Client: My target is an SCP-2 sterol transfer family protein from Myxococcota: MPYTFLSDEWFAEVDQLVAAAGDLQIPAAMKAVEVNVTVKSATGETPLFMKDGLFTRGHQPAATTTLTLSADLARKIFVDGDAAAGVQAFLTGEIQVDGDLAKLVAMQTVEPSEPQKRLTQRIAAITT

My starting antibody Fv is: VH: EVQLVQSGAEVKKPGSSVKVSCKASGGSFSNYPISWVRQAPGQGLEWMGVILPVFGATNYAQKFQGRVTITADESTSTAYMELSSLRSEDTAVYYCARREVRGPGLEYWGQGTLVTVSS VL: NFMLTQPHSVSESPGKTVTISCTRSSGSIGSKYVQWYQQRPGSAPTTVIYEDNKRPSGVPDRFSGSIDSSSNSASLTISGLKTEDEADYYCQSNDTSIIAMVFGGGTKLTVL

In silico complex, binder last:
Amino acid sequence: MPYTFLSDEWFAEVDQLVAAAGDLQIPAAMKAVEVNVTVKSATGETPLFMKDGLFTRGHQPAATTTLTLSADLARKIFVDGDAAAGVQAFLTGEIQVDGDLAKLVAMQTVEPSEPQKRLTQRIAAITT
Amino acid sequence: EVQLVQSGAEVKKPGSSVKVSCKASGGSFSNYPISWVRQAPGQGLEWMGVILPVFGATNYAQKFQGRVTITADESTSTAYMELSSLRSEDTAVYYCARREVRGPGLEYWGQGTLVTVSS
Amino acid sequence: NFMLTQPHSVSESPGKTVTISCTRSSGSIGSKYVQWYQQRPGSAPTTVIYEDNKRPSGVPDRFSGSIDSSSNSASLTISGLKTEDEADYYCQSNDTSIIAMVFGGGTKLTVL
Repeated sequence: MPYTFLSDEWFAEVDQLVAAAGDLQIPAAMKAVEVNVTVKSATGETPLFMKDGLFTRGHQPAATTTLTLSADLARKIFVDGDAAAGVQAFLTGEIQVDGDLAKLVAMQTVEPSEPQKRLTQRIAAITT
Repeated sequence: EVQLVQSGAEVKKPGSSVKVSCKASGGSFSNYPISWVRQAPGQGLEWMGVILPVFGATNYAQKFQGRVTITADESTSTAYMELSSLRSEDTAVYYCARREVRGPGLEYWGQGTLVTVSS
Repeated sequence: NFMLTQPHSVSESPGKTVTISCTRSSGSIGSKYVQWYQQRPGSAPTTVIYEDNKRPSGVPDRFSGSIDSSSNSASLTISGLKTEDEADYYCQSNDTSIIAMVFGGGTKLTVL
């Protein structure tokens, strides 16, 4: 039942959960944040783009900030919703930053909407 | 090129405090963690703590918890490490060092600040 | 949390190869990247290896890093030893459970 994080099957299932969730009521501070993400794993690097707290595959050239981190850490932060782990990872150098974090910093103080929290929980339940 | 320049050597009495500065130039300051590492005479490197200036977030080695305070001033691109309740065993060279962009290591090091604690 | 253990000293002749080990006491050495720093007397450390086996620009290719899962250790190997390689060498890895950088105790390399 659970799908391996970042697998094709995982993305397909996440897409279905996102479509079923409807209006996520994205807070305004989150709408300003668009970042590229590179996830490193034993098998290579997976380029992602984060917008509205959600990922799509591939980098977007217009986004000027790129975060680089391990797959285990990416799951903890972006799937499990552990924002404190993100700050800790910056402190230890487990996240590499190319660009400007100002808007991402501002977003850390913003409470996710209830629909976003429910979606995060559903995504976490299907992720291994 | 990133450069880290530290304040000059200090001689202190036991029980007092020292505050060492570390001014960064040649790159972004706020988005990169700055660590403080010390080295007692003839000894190895000892990590003391870290700050991520953009968040003001810190973490300290348990050994120094309660005695060390690390701060940063983004407007001057300067980090500070203050160590209180000094003892003779705190005699050491104190380094600031910035995280490497490509990894979790320390790429740029200050020149070191000798702090001597003697009565 | 864990410790990184290095030999206190190693020595070898010019032109030869030396390997400095760095053994992790608990948890897997491979779970976090290992860095190696060179420190000459009176100077700040400089990086010779990062991310297990990568060299910064300007570090000669006779410096190499490796990981051995079976002995739970990292190694710094210096081939074609030169007298200027005489220095102290430190390994380093992060302990994210306590949000700390961990340094090995250091190894004095003597080139005889």

How does it sit?

Consultant: Every structure here, like every gain, loss or tie, is computed rather than measured. Numbering is sequential along each chain; binder residues are marked heavy or light, and the rest are the target's.

Heavy P33, V50 and L52 cover F90 and L91 on a target helix. CDR-H3 meets G93 and Q96, CDR-L3 lies against T92, and light K32 forms a salt bridge with E94.

Client: Heavy N31 touches L101 and hydrogen-bonds to the G99 backbone; heavy G103 grazes G93. Should I expect heavy N31→D/G103→A to boost binding?

Consultant: No, expect a decline. No reliable pose emerges, so the cause is unclear.

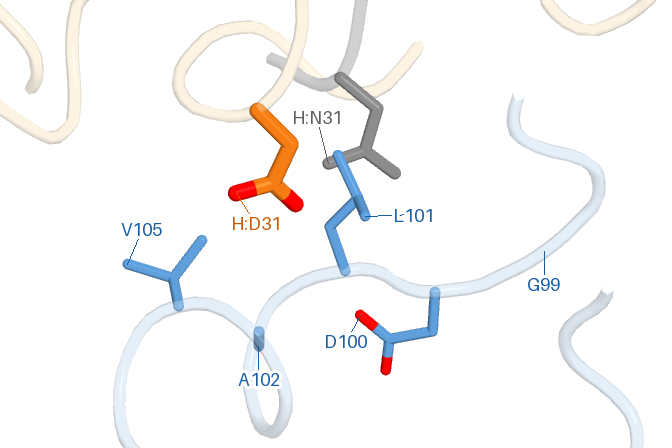
Heavy N31→D, old side chain gray and new orange, with target G99, D100 and L101 in blue. Throughout, dashed lines are the polar contacts of just the one model drawn; only those that persist from model to model count as bonds in the text.

Client: Heavy R102 has a backbone hydrogen bond with Q96. Does heavy R102→K make a better or worse binder?

Consultant: Neither; it is predicted to stay comparable. The pose is uncertain, though keeping the charge may explain the tie.

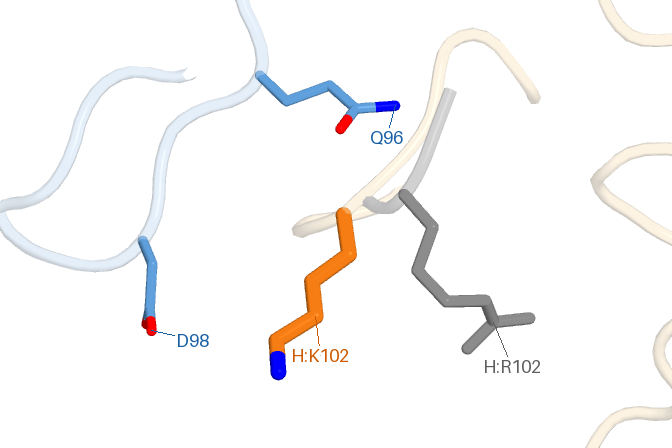
Heavy R102→K with target Q96 and D98.

Client: In CDR-H2, heavy I51 brushes L91 and heavy V54 meets V105. Does heavy I51→V/V54→F outperform the baseline?

Consultant: It is predicted to underperform, without a dependable pose. Phenylalanine might crowd V105, but neither substitution is isolated.

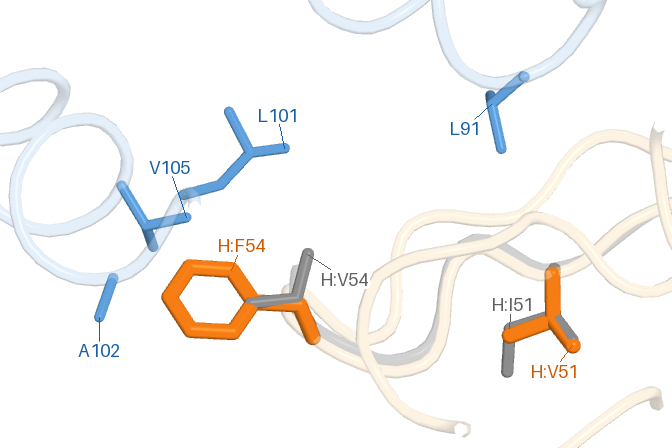
Heavy I51→V/V54→F laid onto the earlier pose, with target L91 and V105.

Client: Is heavy I51→P/R102→N, at those positions by L91 and Q96, bad news?

Consultant: Yes, predicted binding suffers, and the pose is unresolved. Proline may distort the strand leading into CDR-H2.

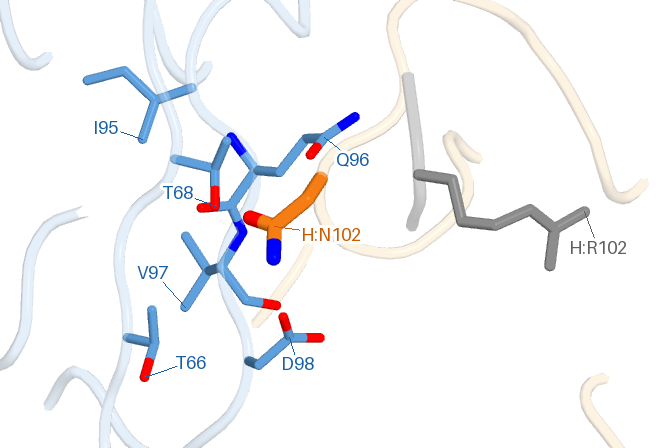
Heavy R102→N laid onto the earlier pose, with target Q96, V97 and D98.

Client: Heavy F55 contacts V87, F90, V105 and Q108; light I99 contacts Q88, L91 and T92. How does heavy F55→L/light I99→F compare?

Consultant: It outperforms the start in the predictions and becomes the baseline. The leucine keeps only V105, while the phenylalanine spans A85, Q88, A89 and T92. Broader coverage of that helix may help, but either substitution could be responsible.

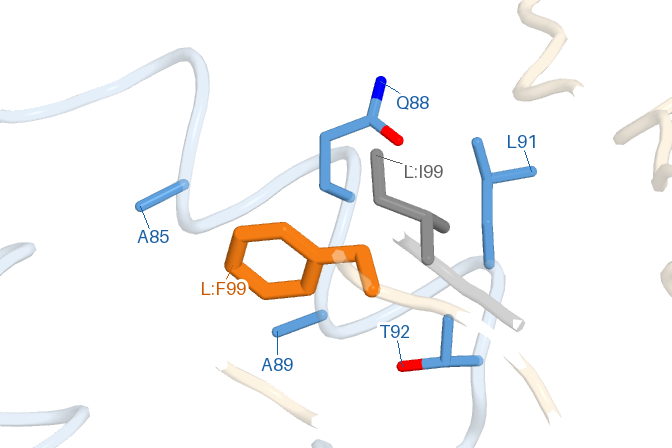
Light I99→F with target A85, Q88, A89 and T92.

Client: Heavy R99 rests on G93, and light Y33 hydrogen-bonds to K40. Should I expect a boost from heavy R99→A/light Y33→R?

Consultant: No, expect a decline, with no trustworthy pose. Alanine may leave a gap, and arginine may repel K40.

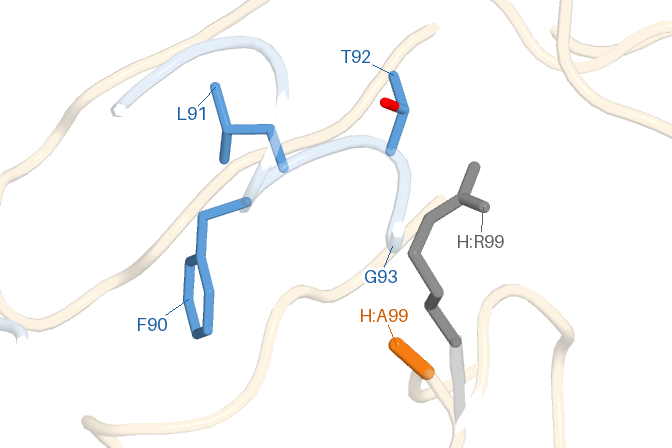
Heavy R99→A with target F90, L91, T92 and G93.

Client: Heavy Y32, in CDR-H1, has no consistent target contact. Is heavy Y32→H better or worse?

Consultant: A better binder by prediction, and it is carried forward. Histidine has no consistent contact either, but heavy V101 gains a backbone-to-backbone hydrogen bond with V97. The effect may be indirect, through the positioning of CDR-H3.

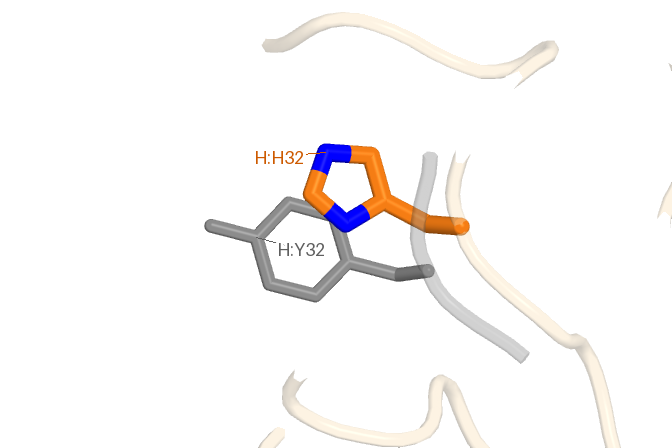
Heavy Y32→H, with no target residue near enough to draw.

Client: Heavy R102 now skims Q96, V97 and D98, and heavy G103 skims Q96. Does heavy R102→K/G103→N beat the baseline?

Consultant: It is predicted to, and both stay. The lysine lies against D98; the asparagine only brushes Q96. Heavy W47 gains T92, heavy L52 gains L91 and heavy R99 bonds to the I95 backbone, while heavy L55 loses V105. Since lysine alone is neutral earlier, the asparagine, the pairing or the changed background may matter.

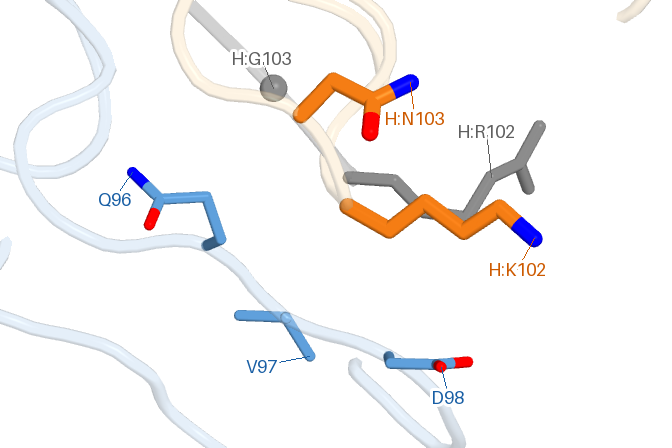
Heavy R102→K/G103→N with target Q96, V97 and D98.

Client: Heavy R99 touches G93 and bonds to the F90 and I95 backbones; heavy V101 touches F90 and pairs with V97. Is heavy R99→M/V101→T bad news?

Consultant: No, the prediction is neutral, so the baseline stands. Threonine adds a hydrogen bond to the V97 backbone. Methionine meets T92 and G93 but lacks arginine's bonds, and heavy N59 releases Q88. Gains and losses may cancel.

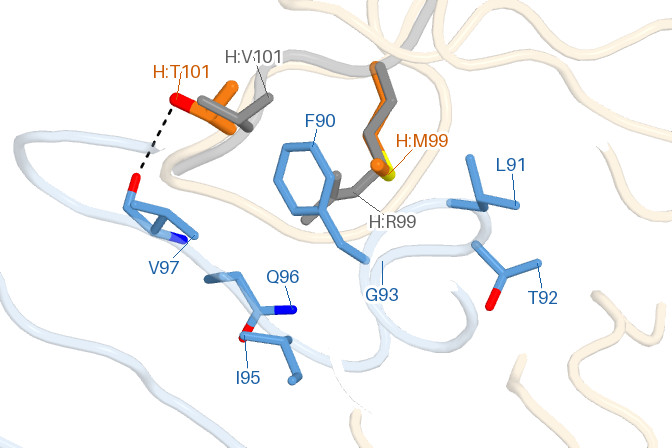
Heavy R99→M/V101→T with target F90, G93, I95 and V97.

Client: Heavy N31 touches L101, and light M101 touches T92. How does heavy N31→M/light M101→Q compare?

Consultant: Its computed affinity closely matches the baseline. The new methionine also reaches A102 and V105, and glutamine bonds to the T92 backbone, yet these extra contacts bring no evident benefit.

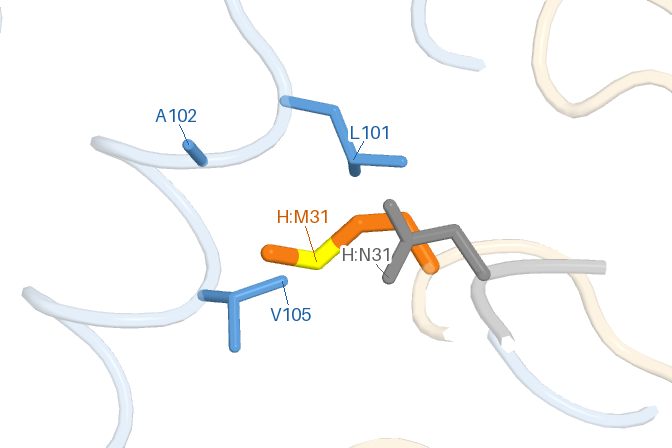
Heavy N31→M with target L101, A102 and V105.

Client: Heavy P33 sits against L91, and light G30 bonds through its backbone to K40. Should heavy P33→L/light G30→T boost binding?

Consultant: No, expect a steep decline. No convincing pose remains. Proline and glycine both have unusual backbone preferences, so either loop may lose its shape.

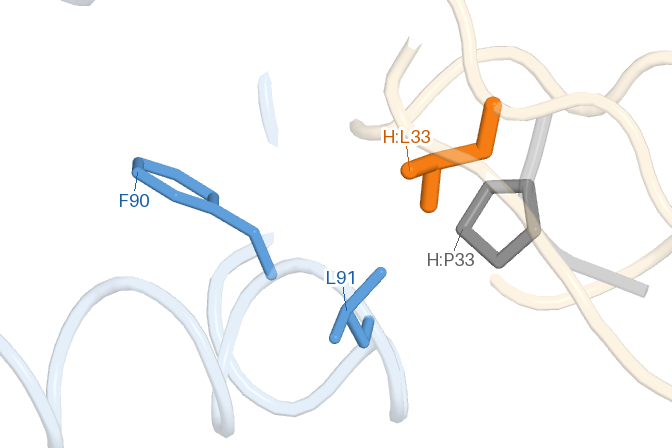
Heavy P33→L with target F90 and L91.

Client: Heavy A57 grazes V87 and L91. Light Y33 contacts K40, T68 and Q96 and bonds to E45. Is heavy A57→L/light Y33→H better or worse?

Consultant: Neither; modelled binding stays comparable. Leucine meets L91, while histidine keeps K40 and bonds to Q96. Heavy P33 and L52 lose L91, suggesting that packing is merely traded.

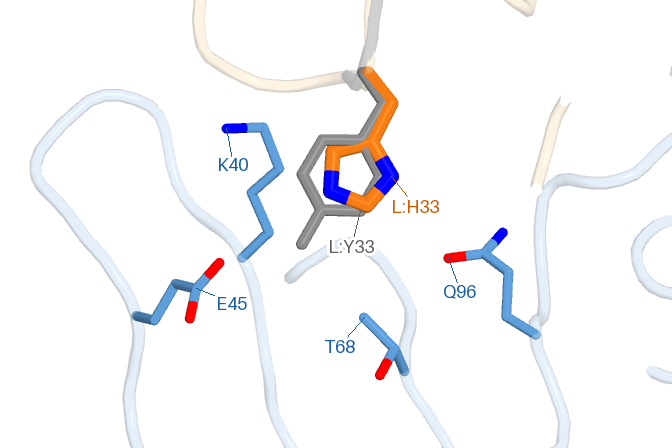
Light Y33→H with target K40, E45, T68 and Q96.

Client: Heavy N31 still touches L101, and light S28 scarcely reaches A42. Does heavy N31→D/light S28→N outperform the baseline?

Consultant: It does in the predictions, and replaces it. Aspartate keeps L101, asparagine settles against A42, and heavy V101 gains L101. The added packing may help. The same aspartate fares worse alongside heavy G103→A, so context appears to matter.

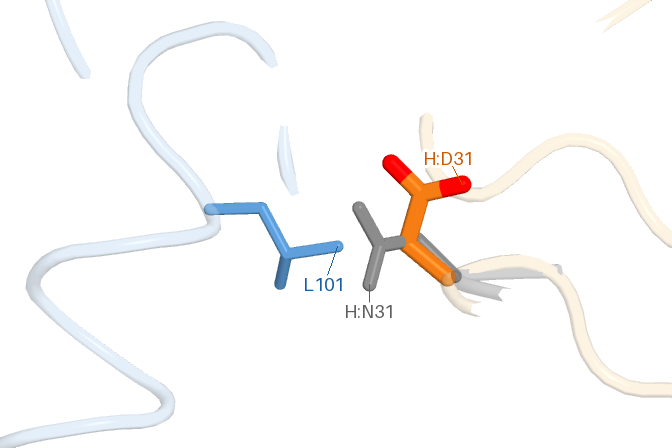
Heavy N31→D with target L101.

Client: Heavy T58 brushes L91, and light Y33 holds K40, E45, T68 and Q96. Is heavy T58→D/light Y33→V bad news?

Consultant: No, it is predicted to be neutral. Valine makes no lasting contact, but aspartate's backbone bonds to Q88, and light E51 replaces light D52 in a salt bridge with K40, possibly compensating.

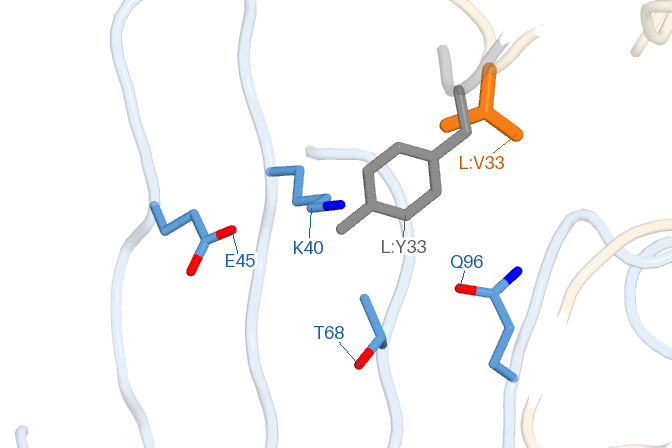
Light Y33→V with target K40, E45, T68 and Q96.

Client: Heavy P104 leans on Q96. How does heavy P104→D compare?

Consultant: Its predicted affinity falls far short. Aspartate hydrogen-bonds to Q96, but heavy W47 loses T92, heavy V101 loses L101 and light G30 loses K40, despite gains elsewhere. Proline probably braces CDR-H3, and burying a charge here may be costly.

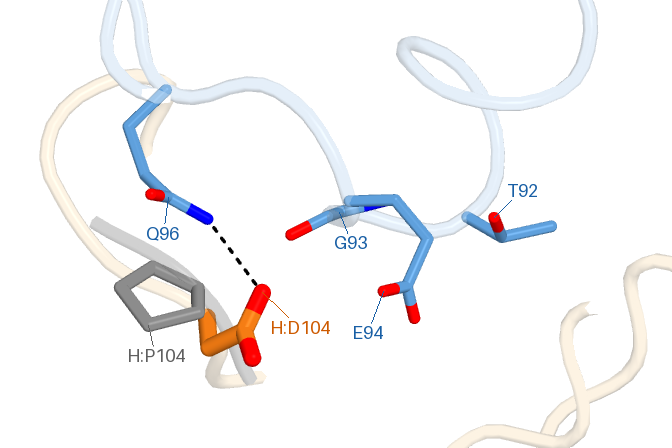
Heavy P104→D with target T92, G93, E94 and Q96.

Client: Light T96 bonds to E94, and light F99 covers K76, A85, Q88 and A89. Should I expect a boost from light T96→Y/F99→Y?

Consultant: No, expect a large decline. Light Y96 meets L73 but loses the E94 bond, and light Y99 keeps only A85 and Q88. Either tyrosine may be too bulky.

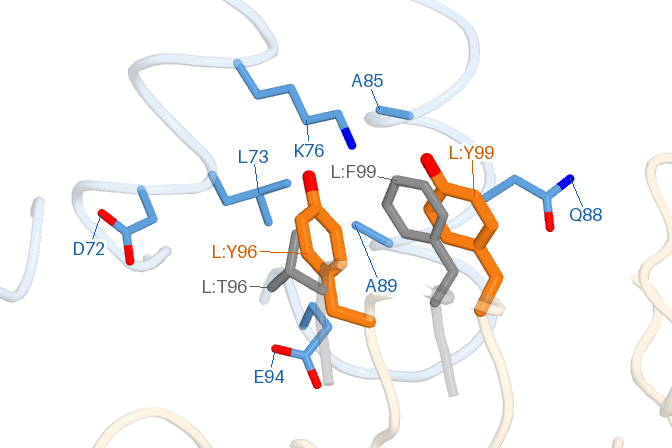
Light T96→Y/F99→Y with target L73, A85, Q88 and E94.

Client: Heavy V101 touches F90 and L101 and pairs with V97; light F99 still covers its helical patch. Is heavy V101→T/light F99→I better or worse?

Consultant: A better binder by prediction, and both are kept. Threonine gives up L101 but adds a second bond to the V97 backbone. Isoleucine retains A85, Q88 and A89, and light T96 gains a bond to D72. Threonine's hydroxyl plausibly suits the strand edge, though the credit cannot be divided.

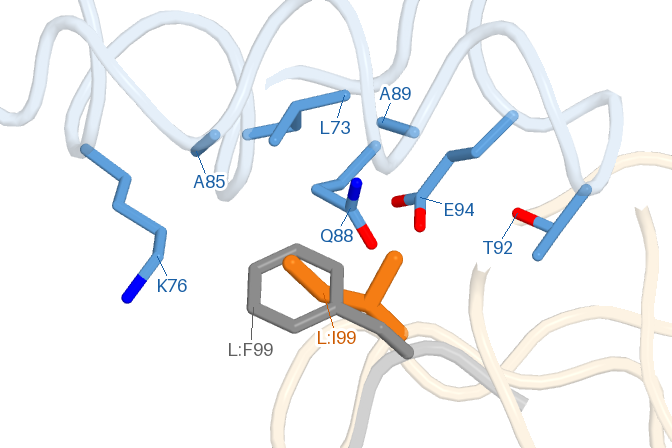
Light F99→I with target K76, A85, Q88 and A89.

Client: Which design is best overall?

Consultant: That variant, predicted to bind far better than the start. It carries heavy N31→D/Y32→H/F55→L/V101→T/R102→K/G103→N and light S28→N, with light I99 restored: VH: EVQLVQSGAEVKKPGSSVKVSCKASGGSFSDHPISWVRQAPGQGLEWMGVILPVLGATNYAQKFQGRVTITADESTSTAYMELSSLRSEDTAVYYCARRETKNPGLEYWGQGTLVTVSS VL: NFMLTQPHSVSESPGKTVTISCTRSSGNIGSKYVQWYQQRPGSAPTTVIYEDNKRPSGVPDRFSGSIDSSSNSASLTISGLKTEDEADYYCQSNDTSIIAMVFGGGTKLTVL

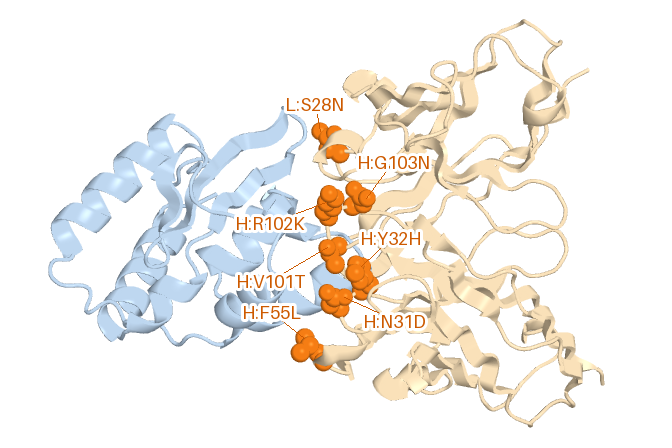
The final complex, target pale blue and binder pale orange, with side chains that differ from the start as orange spheres.

Client: What does this target want from a binder?

Consultant: The predictions favor hydrophobic cover for F90 and L91 from heavy P33, V50 and L52, and a nonpolar light 99 against A85, Q88 and A89. They favor a CDR-H3 that hydrogen-bonds to the target's backbone through heavy R99, T101 and K102, with proline at heavy 104. On the light chain, they favor complementary charges and polar groups: light K32 and T96 for D72 and E94, and light D52 for K40.

Avoid aspartate at heavy 104. From paired evidence only, be wary of tyrosines at light 96 and 99, arginine at light 33, and replacing heavy P33, heavy I51 or light G30. Extra contacts alone do not ensure better predicted binding; preserving loop shape appears to matter too.